# A nanobody against the helix and strand surface of a YlxP-like protein

The nanobody covered a surface of the YlxP-like protein from Clostridiaceae where a helix, a short loop and a strand presented a series of acidic side chains, bordered by exposed phenylalanines and isoleucines. Every structure here was predicted, and every binding outcome was computed from those models rather than measured.

Target sequence: MIVGTAIIRLRLFTPHTLKEKRQIIKSLISKIGKYNVSIAEIGENDKWQLSEIGIAAVSNDKKTIDAIFNSIFEQIDEDERVEIIDIVKEML

Starting nanobody: QLQLVESGGGLVQAGGSLRLSCTASGSVYRMGWFRQGPGKEREFVAYIHLGSGTIYYADSVKGRFTISRDNAKNTLYLQMNSLKSEDTAVYYCAARPGKREYGLVWGKGTRVTVSS

Folding the sequences together gives this model.
């Protein structure tokens, strides 16, 4: 059993309030819901221009986890309101 | 590996203008400017999504700063007008090298000091 995790650090360009930031993050998380991962905002919750999103997946195969994670990164990247400024991946 | 070299920083009186340049050694997908003032965290200044042409500015610089690009020179500019003492910072160029290369590459920075 292999557990993969990633922390995705985001810069948000469009919100002017924490409420607007949360709407964007909720929308991103909803779009990612089609993938077989656990997902949540895990950091920068009190800042409107930043976010840290955590994802986790389990598989017998590292390539399956990498493929899921890469699809998620591409999905986030399609949203011009945000930029991925860093990714920290770990296989446990 | 993508390299970013900033230039154009210096000392300027409040109300003055400066233009910063950032030359990239290779292909870039998205680019922007960030800054870090004394005792502060690095903050967003301006960012351009090269595909769509969309440009974002921080509220603190909107109307005073203009980002632009010379594709032939692979150079990003930041025109800074009506400078304030609060604009004193090290200015960093940042770029995303490619569509599937997540995360930003950073320049070493250029120092801007605005005197009153």
């Amino acid at each position: 059993m292999i557990v993969g995790t990633a922390i995705i650090r985001l810069r948000l360009f469009t919100p002017h309030t924490l409420k607007e930031k949360r709407q964007i993050i909720k929308s991103l998380i909803s779009k990612i819901g089609k993938y077989n991962v656990s997902i949540a905002e895990i950091g920068e919750n009190d800042k409107w221009q930043l976010s840290e999103i955590g994802i986790a997946a389990v598989s017998n195969d590292k390539k399956t986890i990498d493929a899921i994670f890469n699809s998620i990164f591409e999905q986030i990247d399609e949203d011009e309101r945000v930029e991925i400024i860093d990714i920290v991946k770990e296989m446990l | 590996q993508l390299q970013l070299v900033e230039s154009g920083g210096g000392l300027v009186q409040a109300g003055g203008s400066l233009r910063l340049s950032c030359t990239a050694s290779g292909s870039v997908y998205r680019m922007g400017w960030f800054r870090q003032g004394p005792g502060k965290e690095r903050e967003f200044v301006a960012y351009i999504h090269l595909g769509s042409g969309t440009i974002y500015y921080a509220d603190s610089v909107k109307g005073r700063f203009t980002i632009s690009r010379d594709n032939a020179k692979n150079t990003l500019y930041l025109q800074m007008n009506s400078l304030k003492s609060e604009d004193t910072a090290v200015y960093y160029c940042a770029a995303r090298p490619g569509k599937r290369e997540y995360g930003l590459v950073w320049g070493k920075g250029t120092r801007v000091t605005v005197s009153s």

Numbering is sequential along each chain, not by an antibody scheme, and residues belong to the binder unless marked as the target's. Each variant was made from, and compared with, the best design so far.

## The acidic center and neighboring strand

R30→K/S52→T/Y102→S/L104→D was computed to be strongly unfavorable. No reliable pose emerged. R30 had formed salt bridges with target D77 and E83, and Y102 had covered target F73, D77, I84 and I87. Shrinking that ring and adding an acid near an acidic surface may both have hurt.

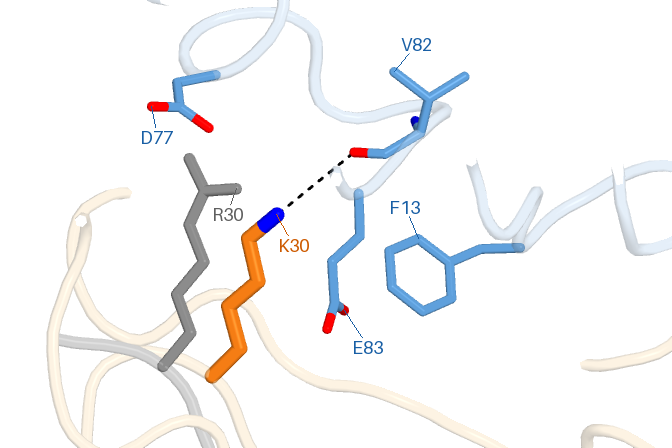
R30→K beside target D77 and E83, with the old side chain gray, the new one orange and target residues blue. Here and below, any dashes link polar atoms that lie close in one sampled model; the description keeps to bonds found in a majority of the models.

With R30→F/Y47→L/H49→F, predicted affinity fell sharply. The binder could not be placed with confidence, but the hydrophobic replacements could supply neither the R30 salt bridges nor the Y47 hydrogen bond to target E83.

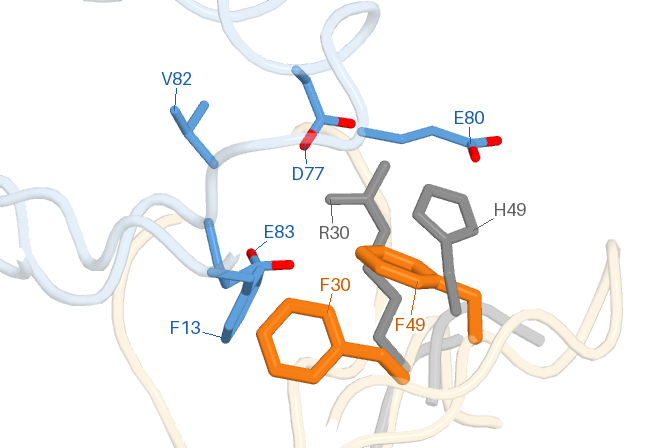
R30→F and H49→F, laid onto the earlier pose, near target F13, D77, E80 and E83.

R30→K/Y47→F/Y56→F/G103→P left predicted binding essentially unchanged and was not kept. K30 preserved both salt bridges, and both phenylalanines still lay against target F13. The hydrogen bonds of Y47, Y56 and G103 disappeared, perhaps offset by P103 meeting target D86 and a new bond from Y102 to target D77.

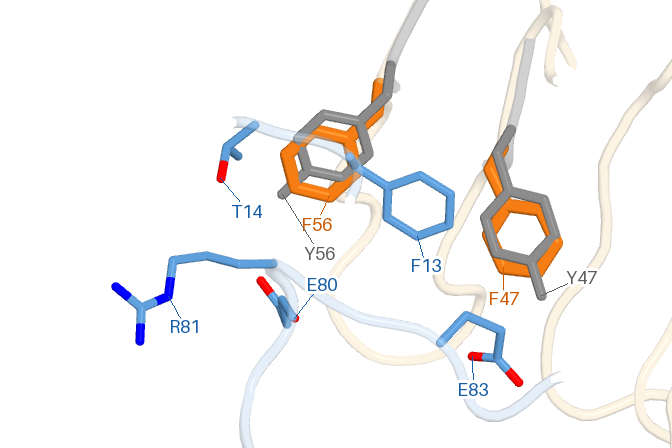
Y56→F and Y47→F with target F13, T14, E80 and E83.

Y56→H/G103→Y/L104→Y was expected to enhance affinity and became the best design so far. H56 still touched target F13 and bonded to the backbone of target E80, while Y104 rested on target E83 and I85. Two backbone hydrogen bonds to the strand were lost, so the contacts did not readily explain the gain.

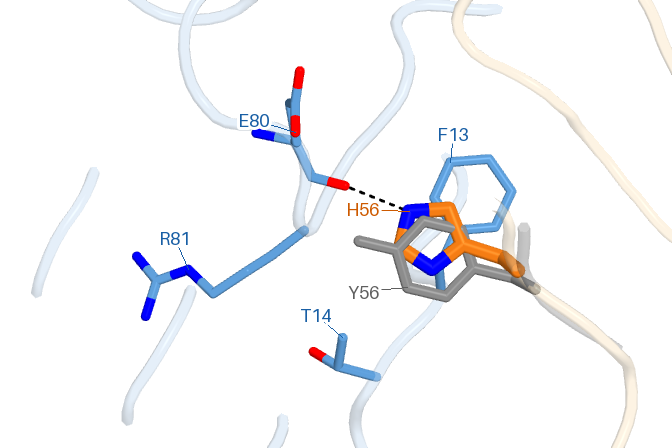
Y56→H with target F13, T14 and E80.

Y47→F/H49→Q/S52→N/Y103→P was predicted to destabilize the complex greatly. It gave no dependable structure. Because F47 and P103 had been tolerated earlier, suspicion fell on replacing H49 and S52, both partners of target E80, although the background differed.

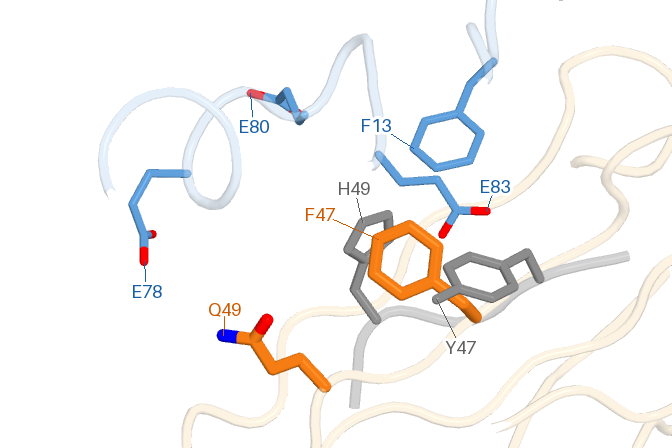
Y47→F and H49→Q near target F13, E80 and E83.

For R30→Y/R96→L/Y104→H, predicted binding was much reduced. The pose was uncertain, but both arginines that had paired with target D77 and E83 were gone, probably leaving those acids without a countercharge.

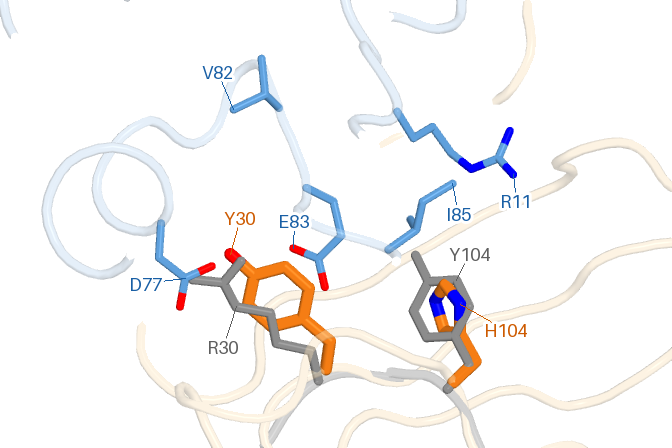
R30→Y and Y104→H, laid onto the earlier pose, near target D77, E83 and I85.

## Around the target's loops

Y47→R/H56→A/K99→Y was computed to be highly unfavorable. No trustworthy complex was obtained. K99 had only grazed target D77, so removing two rings from target F13 seemed the likelier cause.

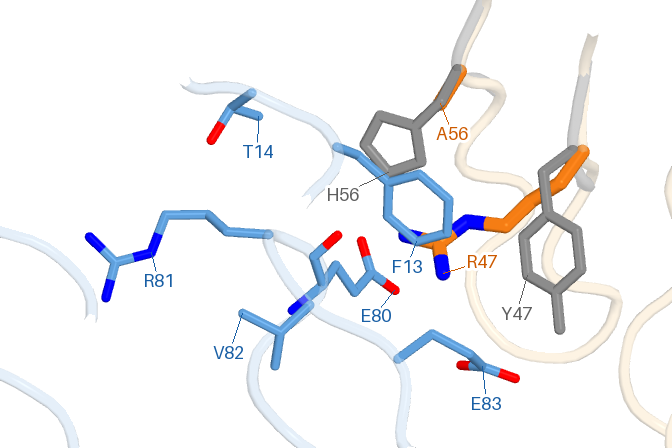
Y47→R and H56→A, laid onto the earlier pose, around target F13, E80 and E83.

With R30→N/H49→F/H56→Y/Y103→G, predicted affinity rose, and all four replacements were carried forward. F49 reached target F13 as well as target E80, and the restored Y56 spread across target F13, T14 and E80. This broader aromatic cover may have outweighed the loss of salt bridges at position 30, where asparagine hydrogen-bonded to target E83.

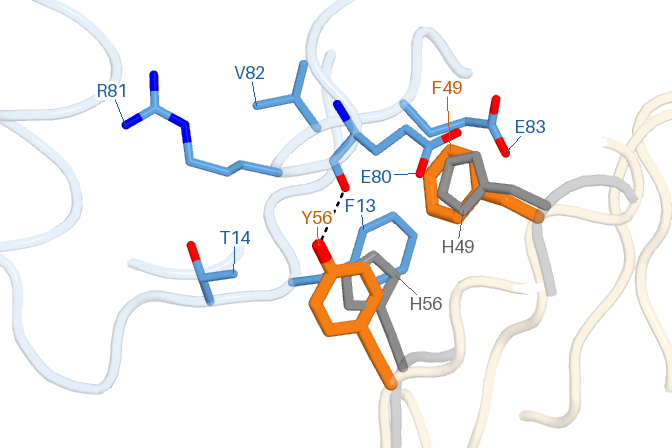
H56→Y and H49→F with target F13, T14 and E80.

## The strand edge

Y47→H/T54→R/Y102→G/G103→V was expected to reduce affinity. H47 retained its packing, and R54 formed a salt bridge with target E80. G102 made backbone hydrogen bonds with target D86 and I87, but these apparently did not compensate for removing a ring from the hydrophobic patch of target F73, I84 and I87.

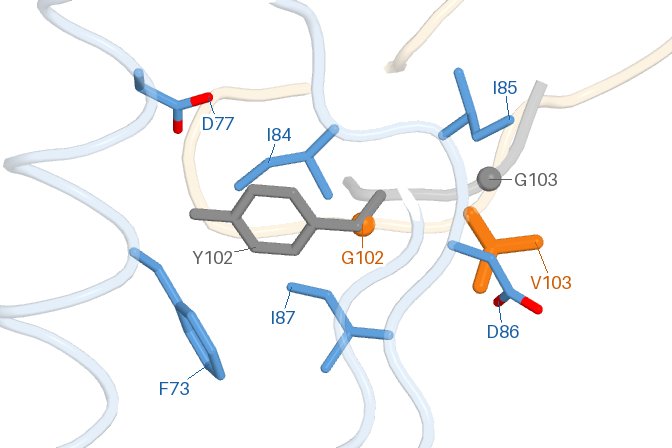
Y102→G and G103→V with target F73 and I84 through I87.

N30→R/P97→A/Y104→L was predicted to stabilize the complex and became the best design so far. R30 recovered its salt bridges with target D77 and E83, and L104 regained its backbone hydrogen bond with target I85. Packing also increased at F44, R96 and Y102. Neither proline nor alanine at 97 made lasting contact, so any contribution there was presumably through loop shape.

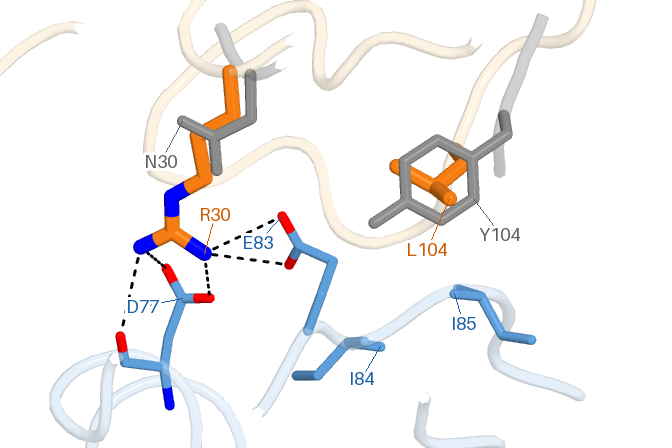
Y104→L and N30→R with target D77, E83 and I85.

## The helix and the acidic loop

With F49→R/T54→R/R100→G, predicted affinity fell steeply. R49 and R54 formed salt bridges with target E83 and E80, respectively. However, position 49 left target F13, Y56 lost some packing, and glycine removed the bridge to target E74. New charge pairs seemed a poor exchange for the established contacts.

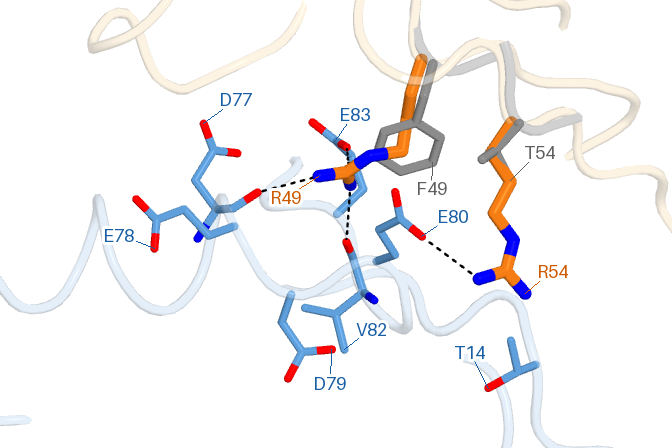
F49→R and T54→R near target E80, V82 and E83.

Y29→H/S52→R/Y102→R was computed to be unfavorable. R102 paired with target E74 and D77 but no longer covered target I84, and R100 lost its own bridge to target E74, suggesting competition between the arginines. R52 also failed to keep serine's hydrogen bond to target E80.

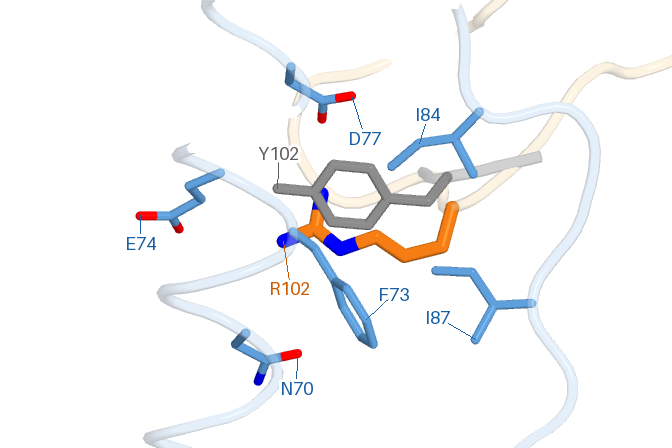
Y102→R with target F73, E74, D77, I84 and I87.

After Y47→K/F49→Y/T54→N, predicted binding was greatly reduced. K47 formed a salt bridge with target E83, but Y49 no longer lay against target F13 and E80. Both S52 and position 54 lost their hydrogen bonds to target E80, which suggested a loosened hold on that loop.

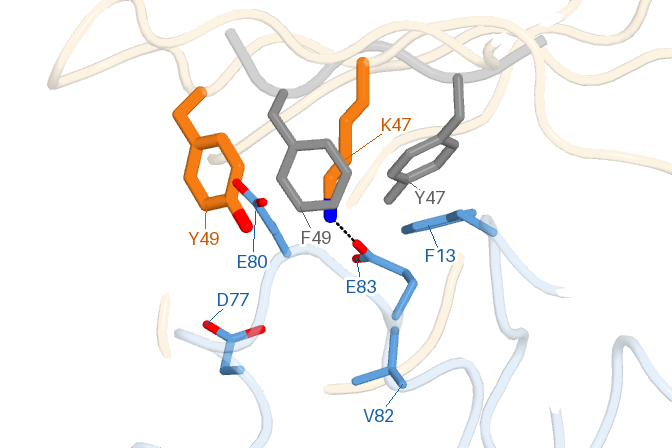
Y47→K and F49→Y near target F13, E80 and E83.

R30→K/Y56→A/R100→Q was expected to reduce affinity severely. Modelling found no convincing pose. Lysine had been tolerated at 30 before, so losing the Y56 ring over target F13 and T14, or the R100 charge beside target E74, was the more plausible cause.

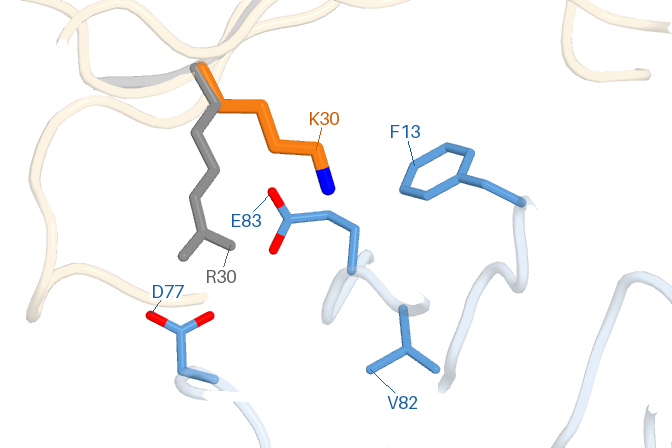
R30→K, laid onto the earlier pose, beside target D77 and E83.

Y29→R/R30→K/F49→Y was predicted to destabilize the complex markedly. R29 gained a salt bridge with target D77, K30 kept the existing bridges, and Y49 added hydrogen bonds to the backbone of target E80 and V82. Y56 lost packing on target E80 and G103 its bond to target I84, but the contacts hardly explained so large a drop.

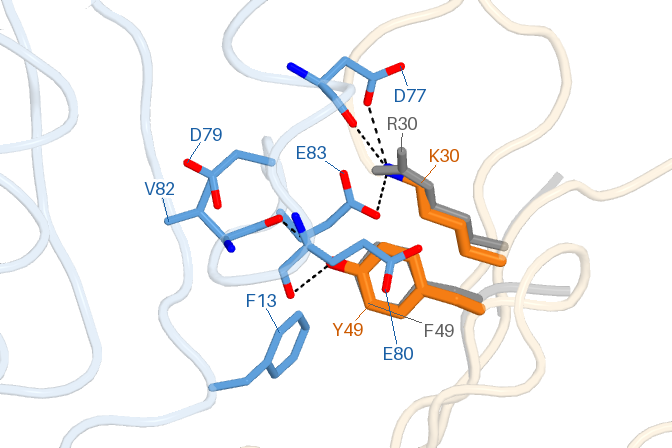
F49→Y and R30→K with target F13, D77, E80, V82 and E83.

## The hydrophobic patches

For S52→K/T54→N/Y102→N/L104→W, predicted affinity fell a long way. The new contacts could not be assigned. The replacements removed two small hydroxyl partners of target E80 and the ring on target F73, while adding bulk beside target I85; any of these could have mattered.

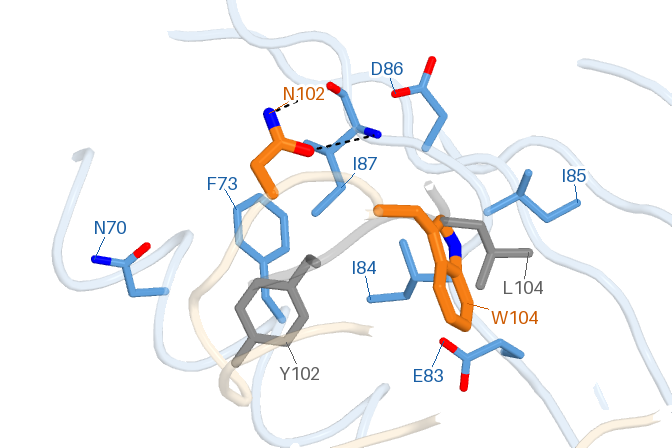
Y102→N and L104→W near target F73, I84, I85 and I87.

Y29→W/S52→K/Y56→V was computed to be very unfavorable. W29 settled against target D77, but K52 scarcely reached target E80, and V56 kept only target F13. Valine was probably too short to span both target loops as tyrosine had. The G103 backbone bond to target I84 also disappeared.

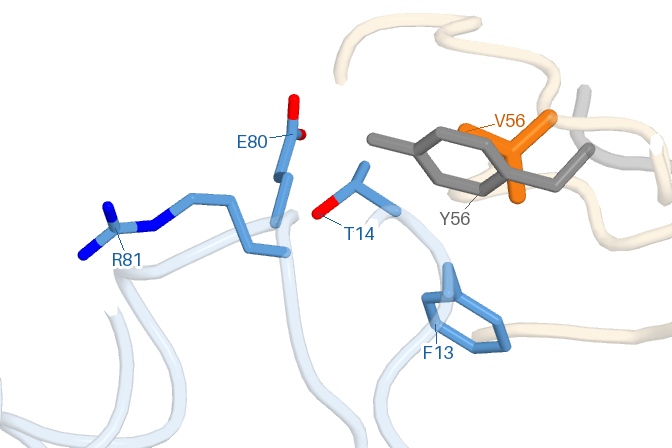
Y56→V with target F13, T14 and E80.

F49→K/K99→N/Y102→R/G103→W sharply reduced predicted binding. No pose was credible. Charged side chains replaced the rings on target F13 and F73, plausibly weakening both hydrophobic patches at once.

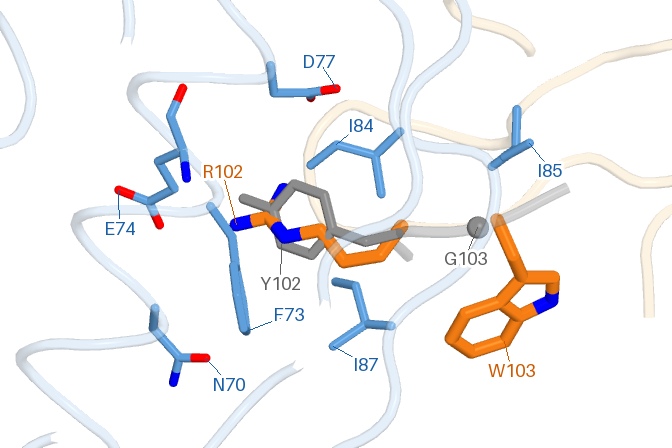
Y102→R and G103→W near target F73, I84, I85 and I87.

## The whole interface

The best design overall came from N30→R/P97→A/Y104→L, and its predicted binding was much improved over the start.

Final nanobody: QLQLVESGGGLVQAGGSLRLSCTASGSVYRMGWFRQGPGKEREFVAYIFLGSGTIYYADSVKGRFTISRDNAKNTLYLQMNSLKSEDTAVYYCAARAGKREYGLVWGKGTRVTVSS

After the reversions, only H49→F and P97→A distinguished it from the starting sequence. The added contact between F49 and target F13 offered the clearest explanation, but neither replacement was tested alone.

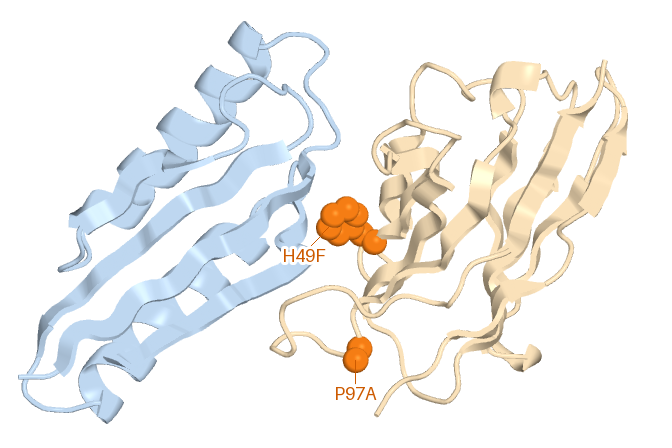
The final complex, with the target pale blue, the binder pale orange and side chains that differ from the start as orange spheres.

The predictions favored aromatic cover on both hydrophobic patches: Y47, F49 and Y56 around target F13, and Y102 over target F73, I84 and I87. They favored arginines at 30 and 96 facing target D77 and E83, and at 100 facing target E74, although position 30 tolerated lysine or asparagine in some combinations. The small hydroxyl side chains of S52 and T54 suited target E80. G103 and L104 paired with the backbone of the target strand, though one improved variant carried tyrosines there.

The predictions argued against trading the interface rings for small or charged side chains, and against lengthening positions 52 and 54. Although the surface was acidic, variants that gained salt bridges while giving up aromatic packing consistently had lower predicted affinity.